User: The target is a YCII-related domain-containing protein from Actinomycetes.

Target sequence: MKTYLISLFSPDGPVPPEAELARIMADLEVVNADIRAAGGWVFAGGLAEQASATVVRAGADPLMTDGPFVESREHLGGLSIVQSDDYDVVLDWATRIAKATGLPIEVRPFQDQGRPGQAPTTQ

Starting nanobody, numbered sequentially along the chain: QLQLVESGGGLVQAGGSLRLSCTASGSAYLMGWFRQGPGKEREFVAYINVDKGTTYYADSVKGRFTISRDNAKNTLYLQMNSLKSEDTAVYYCAAIPSEAQYHFGVWGKGTRVTVSS

Predicted complex (target, then binder):
């Protein structure tokens, strides 16, 4: 069983109309409920605006700067962390999230660290 | 960080009334109510724009339900009158935090409303 990061990217553009935001929220919760029912839920959440980020670079002066790590027209706006034995199931969840939100979605597996309560794999 | 806590659900006879409450721990742009009946998808009930005070209702509840907010208590209300058996559902408070991305919201745990005939 592997763990996946599902990243949702937001454009800088205007906020959708309020009725559309309510619909997106509801549609996304349907997908999240199905992930929970399948036993694949770990976490999901939206991020604050990228302007609220702080970048820390050891050895830099200043050490800390405001703003996102990478300035872009699309930026990380939220994420889901899910688990499954089947990558096609994860891609189906991600596809449904993309349809619900209209946003670009990236699916990326976590490094294999083993399951909770097991000894870590070492080389 | 925004947390939502609902209360006020219960068992009520058809034609009766209930008032649901939702207390928020932080600021929100939109707040509202959704519901999920047995074997049904979660559906929109009502929402309010926190700053403008503008309210919106699903057609199925117009004239029977009233959404309102107490700014001092940071509390959202749903007054439900003339309740019907079709209104039986778990009612969820929902909010889009003021600082969040426009497409992500926060949900409460829900409060159950049962309307008996």

Model: Every structure and effect here comes from a prediction model, with no binding measured.

User: Is Y47L+Y102N bad news for binding?

Model: No, the predicted news is neutral. The binder's Leu47 keeps target Glu18 but gives up tyrosine's contacts with Ala19 and Ala22. Binder residue 102 leaves the target's nonpolar Val15, Pro16 and Leu21 to hydrogen-bond with its backbone at Leu47 and Gly77. Gains may offset losses, and the starting design remains the parent.

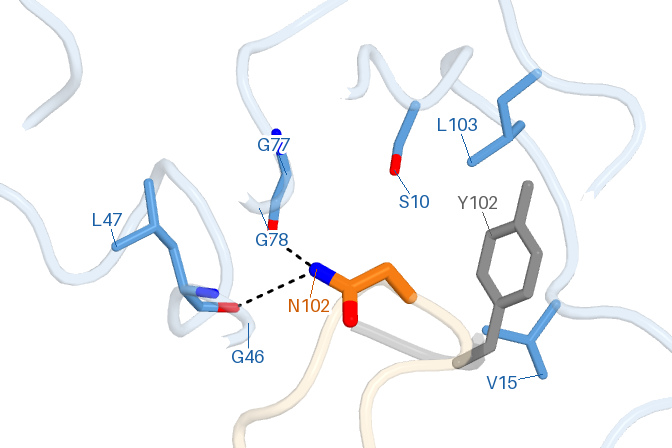
Y102N, with the old side chain gray, the new one orange and target residues, including Val15, Leu47 and Gly77, blue. In every panel, a dashed line is a polar contact in that particular model; the discussion ignores those that don't recur across predictions.

User: How does A100R+H103W alter the way the binder recognises the target?

Model: Predicted recognition improves greatly. Where the binder's Ala100 only grazed the target, arginine reaches target Val15 and Glu49 and hydrogen-bonds to the backbone of Asp12 and Gly13. The binder's Trp103 keeps histidine's contact with target Leu103 and adds Leu8, Ser10 and a backbone hydrogen bond at Gly77. Both larger side chains seem to fill unused space, though neither can be credited alone. This becomes the parent.

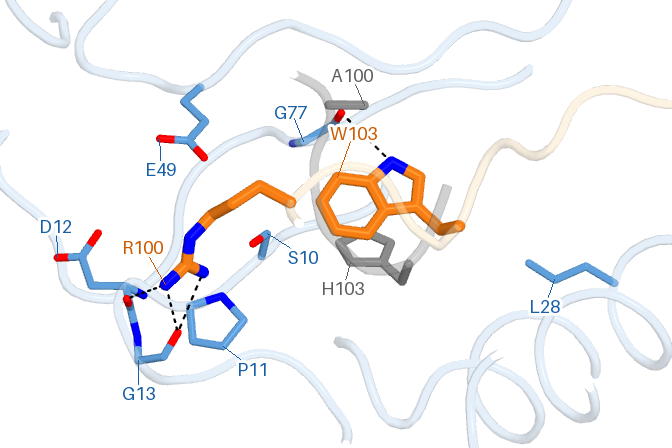
A100R+H103W, with target Ser10, Asp12, Gly13, Glu49 and Gly77.

User: Does L30Q+Y102T make this binder stickier?

Model: No, it is predicted to be far less sticky. In the parent, Leu30 and Tyr102 both rest on target Leu21, and the tyrosine also covers Val15, Pro16 and Ile24. The polar replacements may suit this greasy patch poorly, but the variant cannot be placed reliably, so its contacts are unknown.

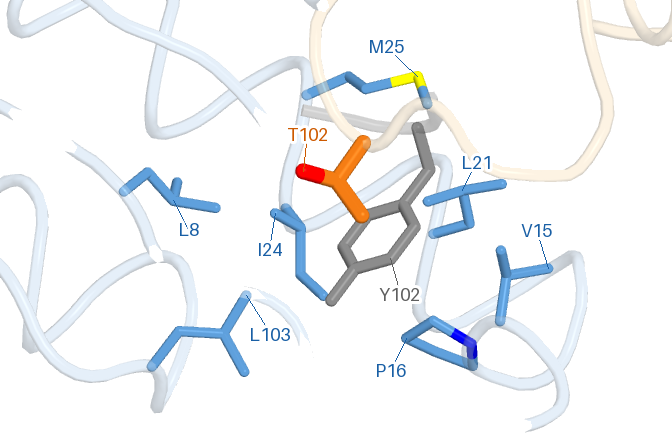
Y102T, with target Val15, Pro16, Leu21 and Ile24.

User: Does Y29R reduce how well the binder holds on?

Model: Yes, the modelled hold is reduced. The binder's Tyr29 lies against target Glu18 and hydrogen-bonds to it, whereas arginine finds no lasting partner despite its complementary charge. Binder Ile96 also loses target Leu21, and binder Arg100 its bond to target Asp12.

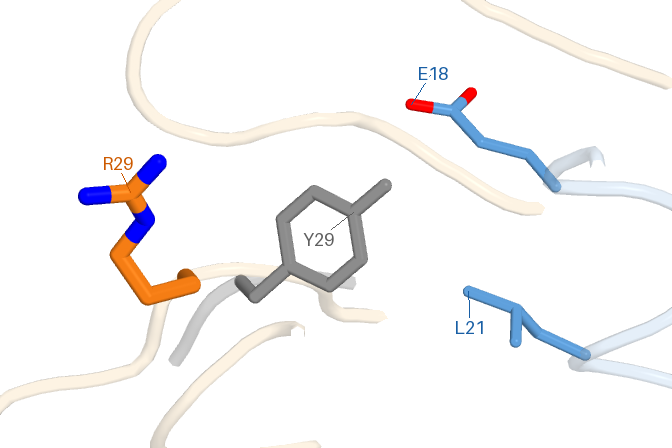
Y29R, with target Glu18 and Leu21.

User: Is F104Y bad news for binding?

Model: No, predicted binding is about the same. The binder's Phe104 spans target Ala44, Gly45, Gly46, Gly78 and Leu79, while tyrosine keeps only Gly45 and Gly46. Shedding that packing costs little, which suggests it contributes little. The parent stays.

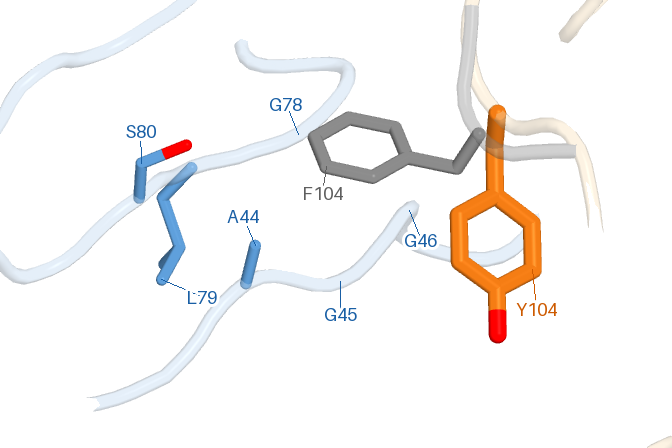
F104Y, with target Ala44, Gly45, Gly46, Gly78 and Leu79.

User: What does N49D do to recognition?

Model: Computed recognition is essentially unchanged. The binder's Asn49 hydrogen-bonds to target Glu18, and aspartate puts a negative charge beside that acid instead. This looks unfavorable, so the contacts don't readily explain the tolerance. The change is not kept.

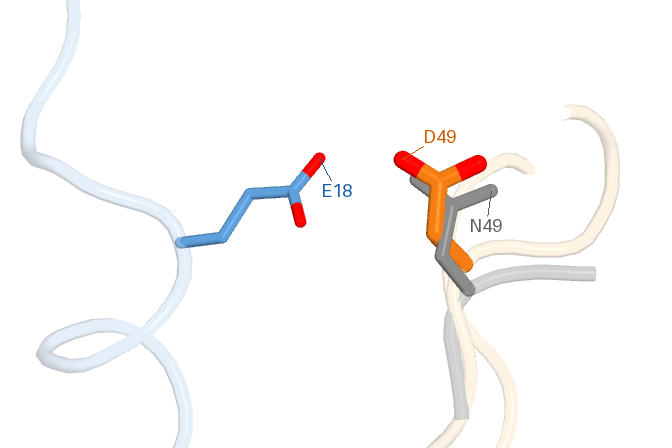
N49D, with target Glu18.

User: Does F104T make the binder stickier?

Model: Yes, stickier in the prediction. Threonine gives up the ring's packing and only brushes target Gly46. Meanwhile, binder Tyr102 gains target Leu103 and a hydrogen bond to the backbone of Thr101, and binder Leu30 regains target Glu18. Removing bulk may let the neighboring loop residues settle better. This is the new parent.

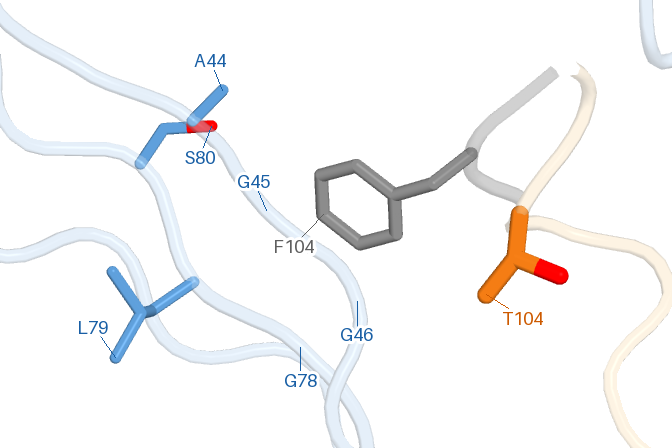
F104T, with target Ala44, Gly45, Gly46, Gly78 and Leu79.

User: Does Y102F loosen the binder's hold?

Model: No, the predicted hold is about the same. Phenylalanine covers the same target residues as tyrosine, losing only the hydrogen bond to the target's Thr101 backbone. The ring appears to matter more than its hydroxyl. The parent keeps tyrosine.

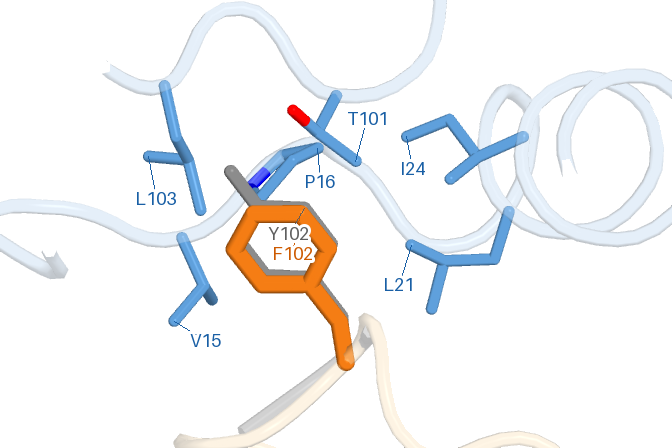
Y102F, with target Val15, Pro16, Leu21, Ile24, Thr101 and Leu103.

User: Is Y102I bad news?

Model: Yes, predicted binding suffers badly. Isoleucine retains target Pro16 and Leu21 but misses Val15, Ile24, Thr101 and Leu103. The salt bridge from binder Arg42 to target Glu29 goes too, as do bonds from binder Arg100 and Gln101 to the target backbone. Being hydrophobic seems insufficient without the ring's reach.

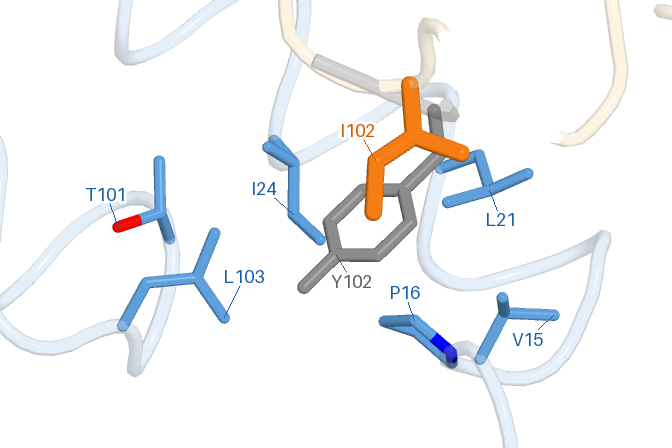
Y102I, with target Val15, Pro16, Leu21 and Ile24.

User: How does L30G affect recognition?

Model: Modelled recognition worsens sharply. The binder's Leu30 sits against target Glu18 and Leu21, and glycine has no side chain to take its place. Binder Tyr56 also loses its hydrogen bond to that glutamate. A gap in the packing and a floppier backbone could both contribute.

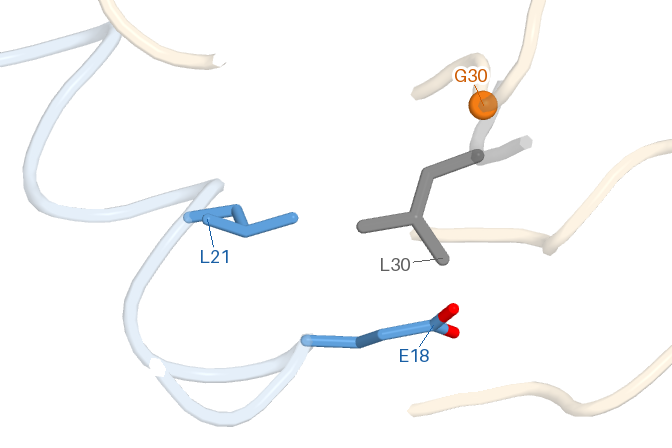
L30G, with target Glu18 and Leu21.

User: Is the binder stickier with Y56N+W103L?

Model: No, it is expected to be less sticky. Binder Asn56 loses tyrosine's contacts with target Glu18 and Ala19. At binder position 103, leucine keeps much of tryptophan's packing but drops target Ser10 and the Gly77 hydrogen bond, which its side chain cannot make. This round doesn't separate the two losses.

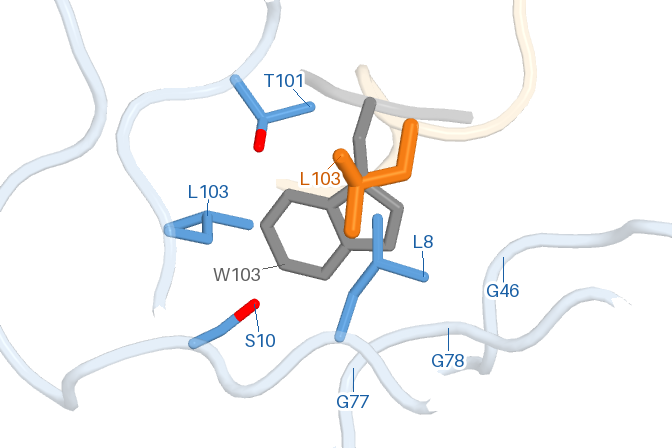
W103L, with target Leu8, Ser10, Gly77 and Leu103.

User: Does L30F+T54P weaken the hold?

Model: Yes, the computed hold is weaker. Binder Phe30 meets target Glu18 and Leu21 just as leucine does, and binder Thr54 has hardly any contact to lose. However, the binder's Tyr56 stops packing against target Glu18 and Ala19. Either the larger ring or proline's rigid backbone could be responsible.

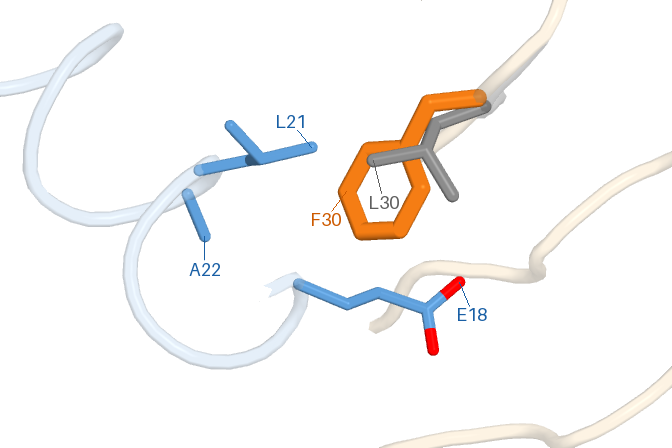
L30F, with target Glu18, Leu21 and Ala22.

User: Is Y29N+A95W bad news for binding?

Model: Yes, binding suffers in the model. Binder Asn29 loses tyrosine's contacts with target Glu18 and Leu21, while binder residue 95 only skims target Met25 as either alanine or tryptophan. Losing the tyrosine is a plausible cause, given Y29R, but the added bulk may also hurt.

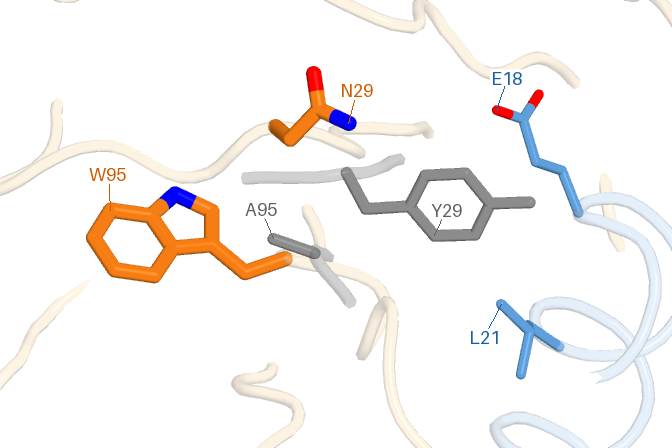
Y29N+A95W, with target Glu18 and Leu21.

User: How does G105P alter recognition?

Model: Predicted recognition worsens. Proline packs against target Met25, which glycine scarcely reaches, but the binder's Tyr29, Leu30 and Ala94 lose target Leu21, Glu18 and Met25, respectively. Proline's restricted backbone may shift the binder enough to outweigh the new contact.

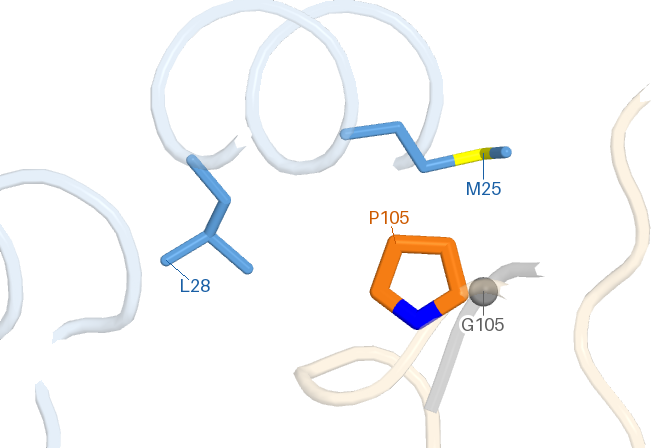
G105P, with target Met25 and Leu28.

User: Does R100F make it stickier?

Model: No, less sticky by prediction. The binder's Arg100 donates a hydrogen bond to the backbone of target Gly13. Phenylalanine's side chain cannot, and it finds no stable contact instead. This target loop seems to prefer a long polar partner.

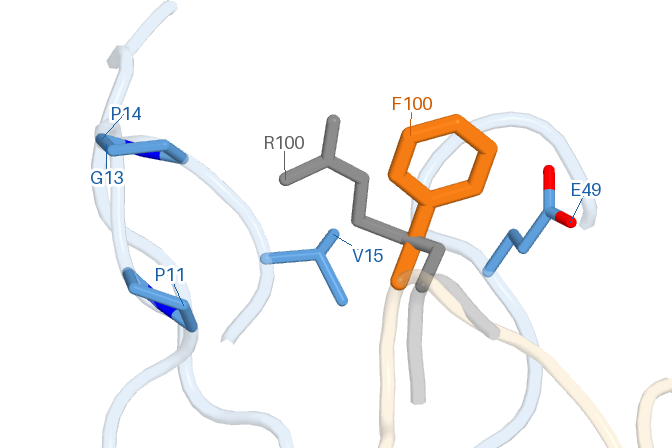
R100F, with target Gly13, Val15 and Glu49.

User: Does L30Y reduce the hold?

Model: Yes, the predicted hold is reduced. Binder Tyr30 keeps leucine's contacts and adds a hydrogen bond to target Glu18, but its neighbor Tyr29 loses both that glutamate and target Leu21. The new ring appears to displace a useful one.

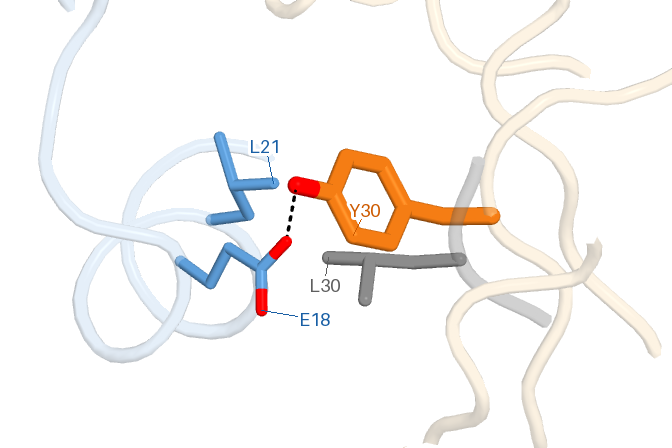
L30Y, with target Glu18 and Leu21.

User: Does Y102G spell trouble for binding?

Model: Yes, predicted binding falls steeply. Glycine removes the ring that spans the target patch from Val15 and Pro16 across to Thr101 and Leu103. No dependable arrangement of the complex emerges, which fits the idea that this ring anchors the parent.

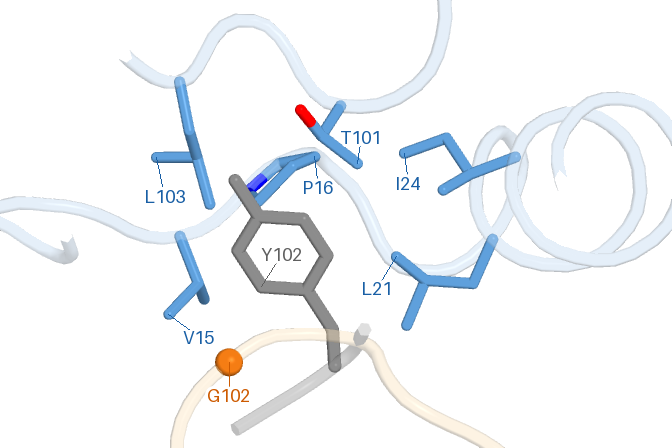
Y102G laid onto the parent's pose, with target Val15, Pro16, Leu21, Thr101 and Leu103.

User: What happens to recognition with G105V?

Model: Computed recognition improves. Valine turns glycine's faint touch on target Met25 into packing. Binder Tyr47 gains target Leu21, Met25 and a backbone hydrogen bond at Ala22, though some contacts lapse, including binder Phe34 with that alanine. Proline reaches the same methionine, so valine's advantage may be doing so with less backbone restriction. This becomes the parent.

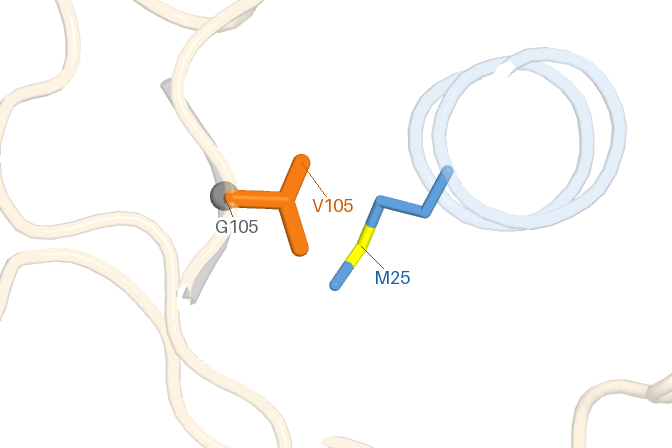
G105V, with target Met25.

User: Does E99P+W103H make the binder stickier?

Model: No, it is modelled as much less sticky. Binder Pro99 keeps target Val15 and removes a negative charge near Glu18, which ought to help. But binder His103 loses target Ser10, Leu103 and the Gly77 hydrogen bond, and binder Tyr102 slips off target Val15. The smaller ring, a stiffened loop or both may be responsible.

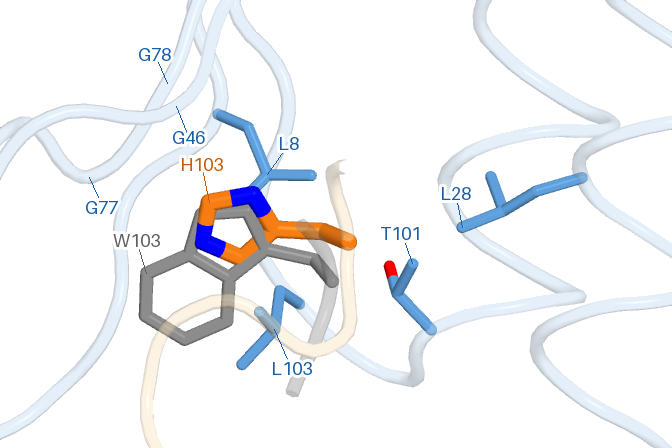
W103H, with target Leu8, Gly77 and Leu103.

User: Which design comes out best?

Model: The one carrying A100R+H103W+F104T+G105V, which is predicted to bind far better than the start, with a confidently modelled interface.

Its sequence: QLQLVESGGGLVQAGGSLRLSCTASGSAYLMGWFRQGPGKEREFVAYINVDKGTTYYADSVKGRFTISRDNAKNTLYLQMNSLKSEDTAVYYCAAIPSERQYWTVVWGKGTRVTVSS

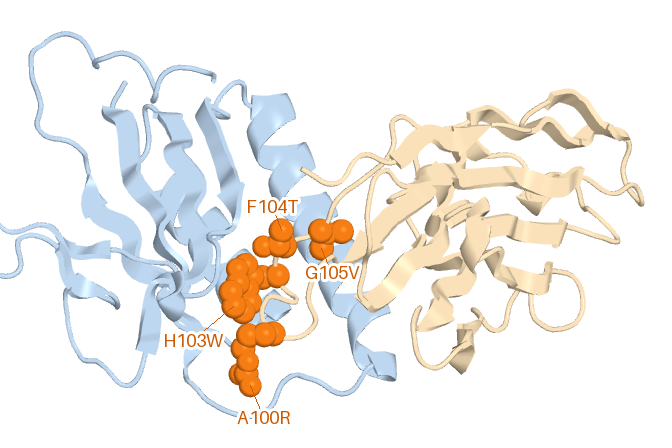
The whole final complex, with the target pale blue, the binder pale orange and the side chains that differ from the start as orange spheres.

User: What does this target want from a binder?

Model: The predictions favor an aromatic ring, tyrosine or phenylalanine, at binder position 102, covering the target's Val15, Pro16, Leu21 and Ile24. Isoleucine and glycine fare much worse there. Asparagine is tolerated alongside Y47L in the starting design, where it finds different partners.

Nearby, they favor the binder's Arg100 and Trp103, large side chains that combine packing with hydrogen bonds to the target backbone at Gly13 and Gly77. Small threonine does better than a ring at binder position 104, and valine at 105 suits target Met25.

Along the target helix, the favored arrangement has binder Tyr29 and a medium-sized, nonpolar Leu30 against target Leu21. The binder's Tyr29, Asn49 and Tyr56 hydrogen-bond to target Glu18, although the asparagine's bond appears dispensable. Binder Tyr47 lies along the same helix and binder Arg42 pairs with target Glu29, but neither is tested alone.

The predictions argue against replacing the binder's Tyr29, putting glycine or a ring at position 30, swapping Arg100 for a nonpolar ring, or placing proline at 105. An added contact is not enough by itself, since it may displace a more useful one.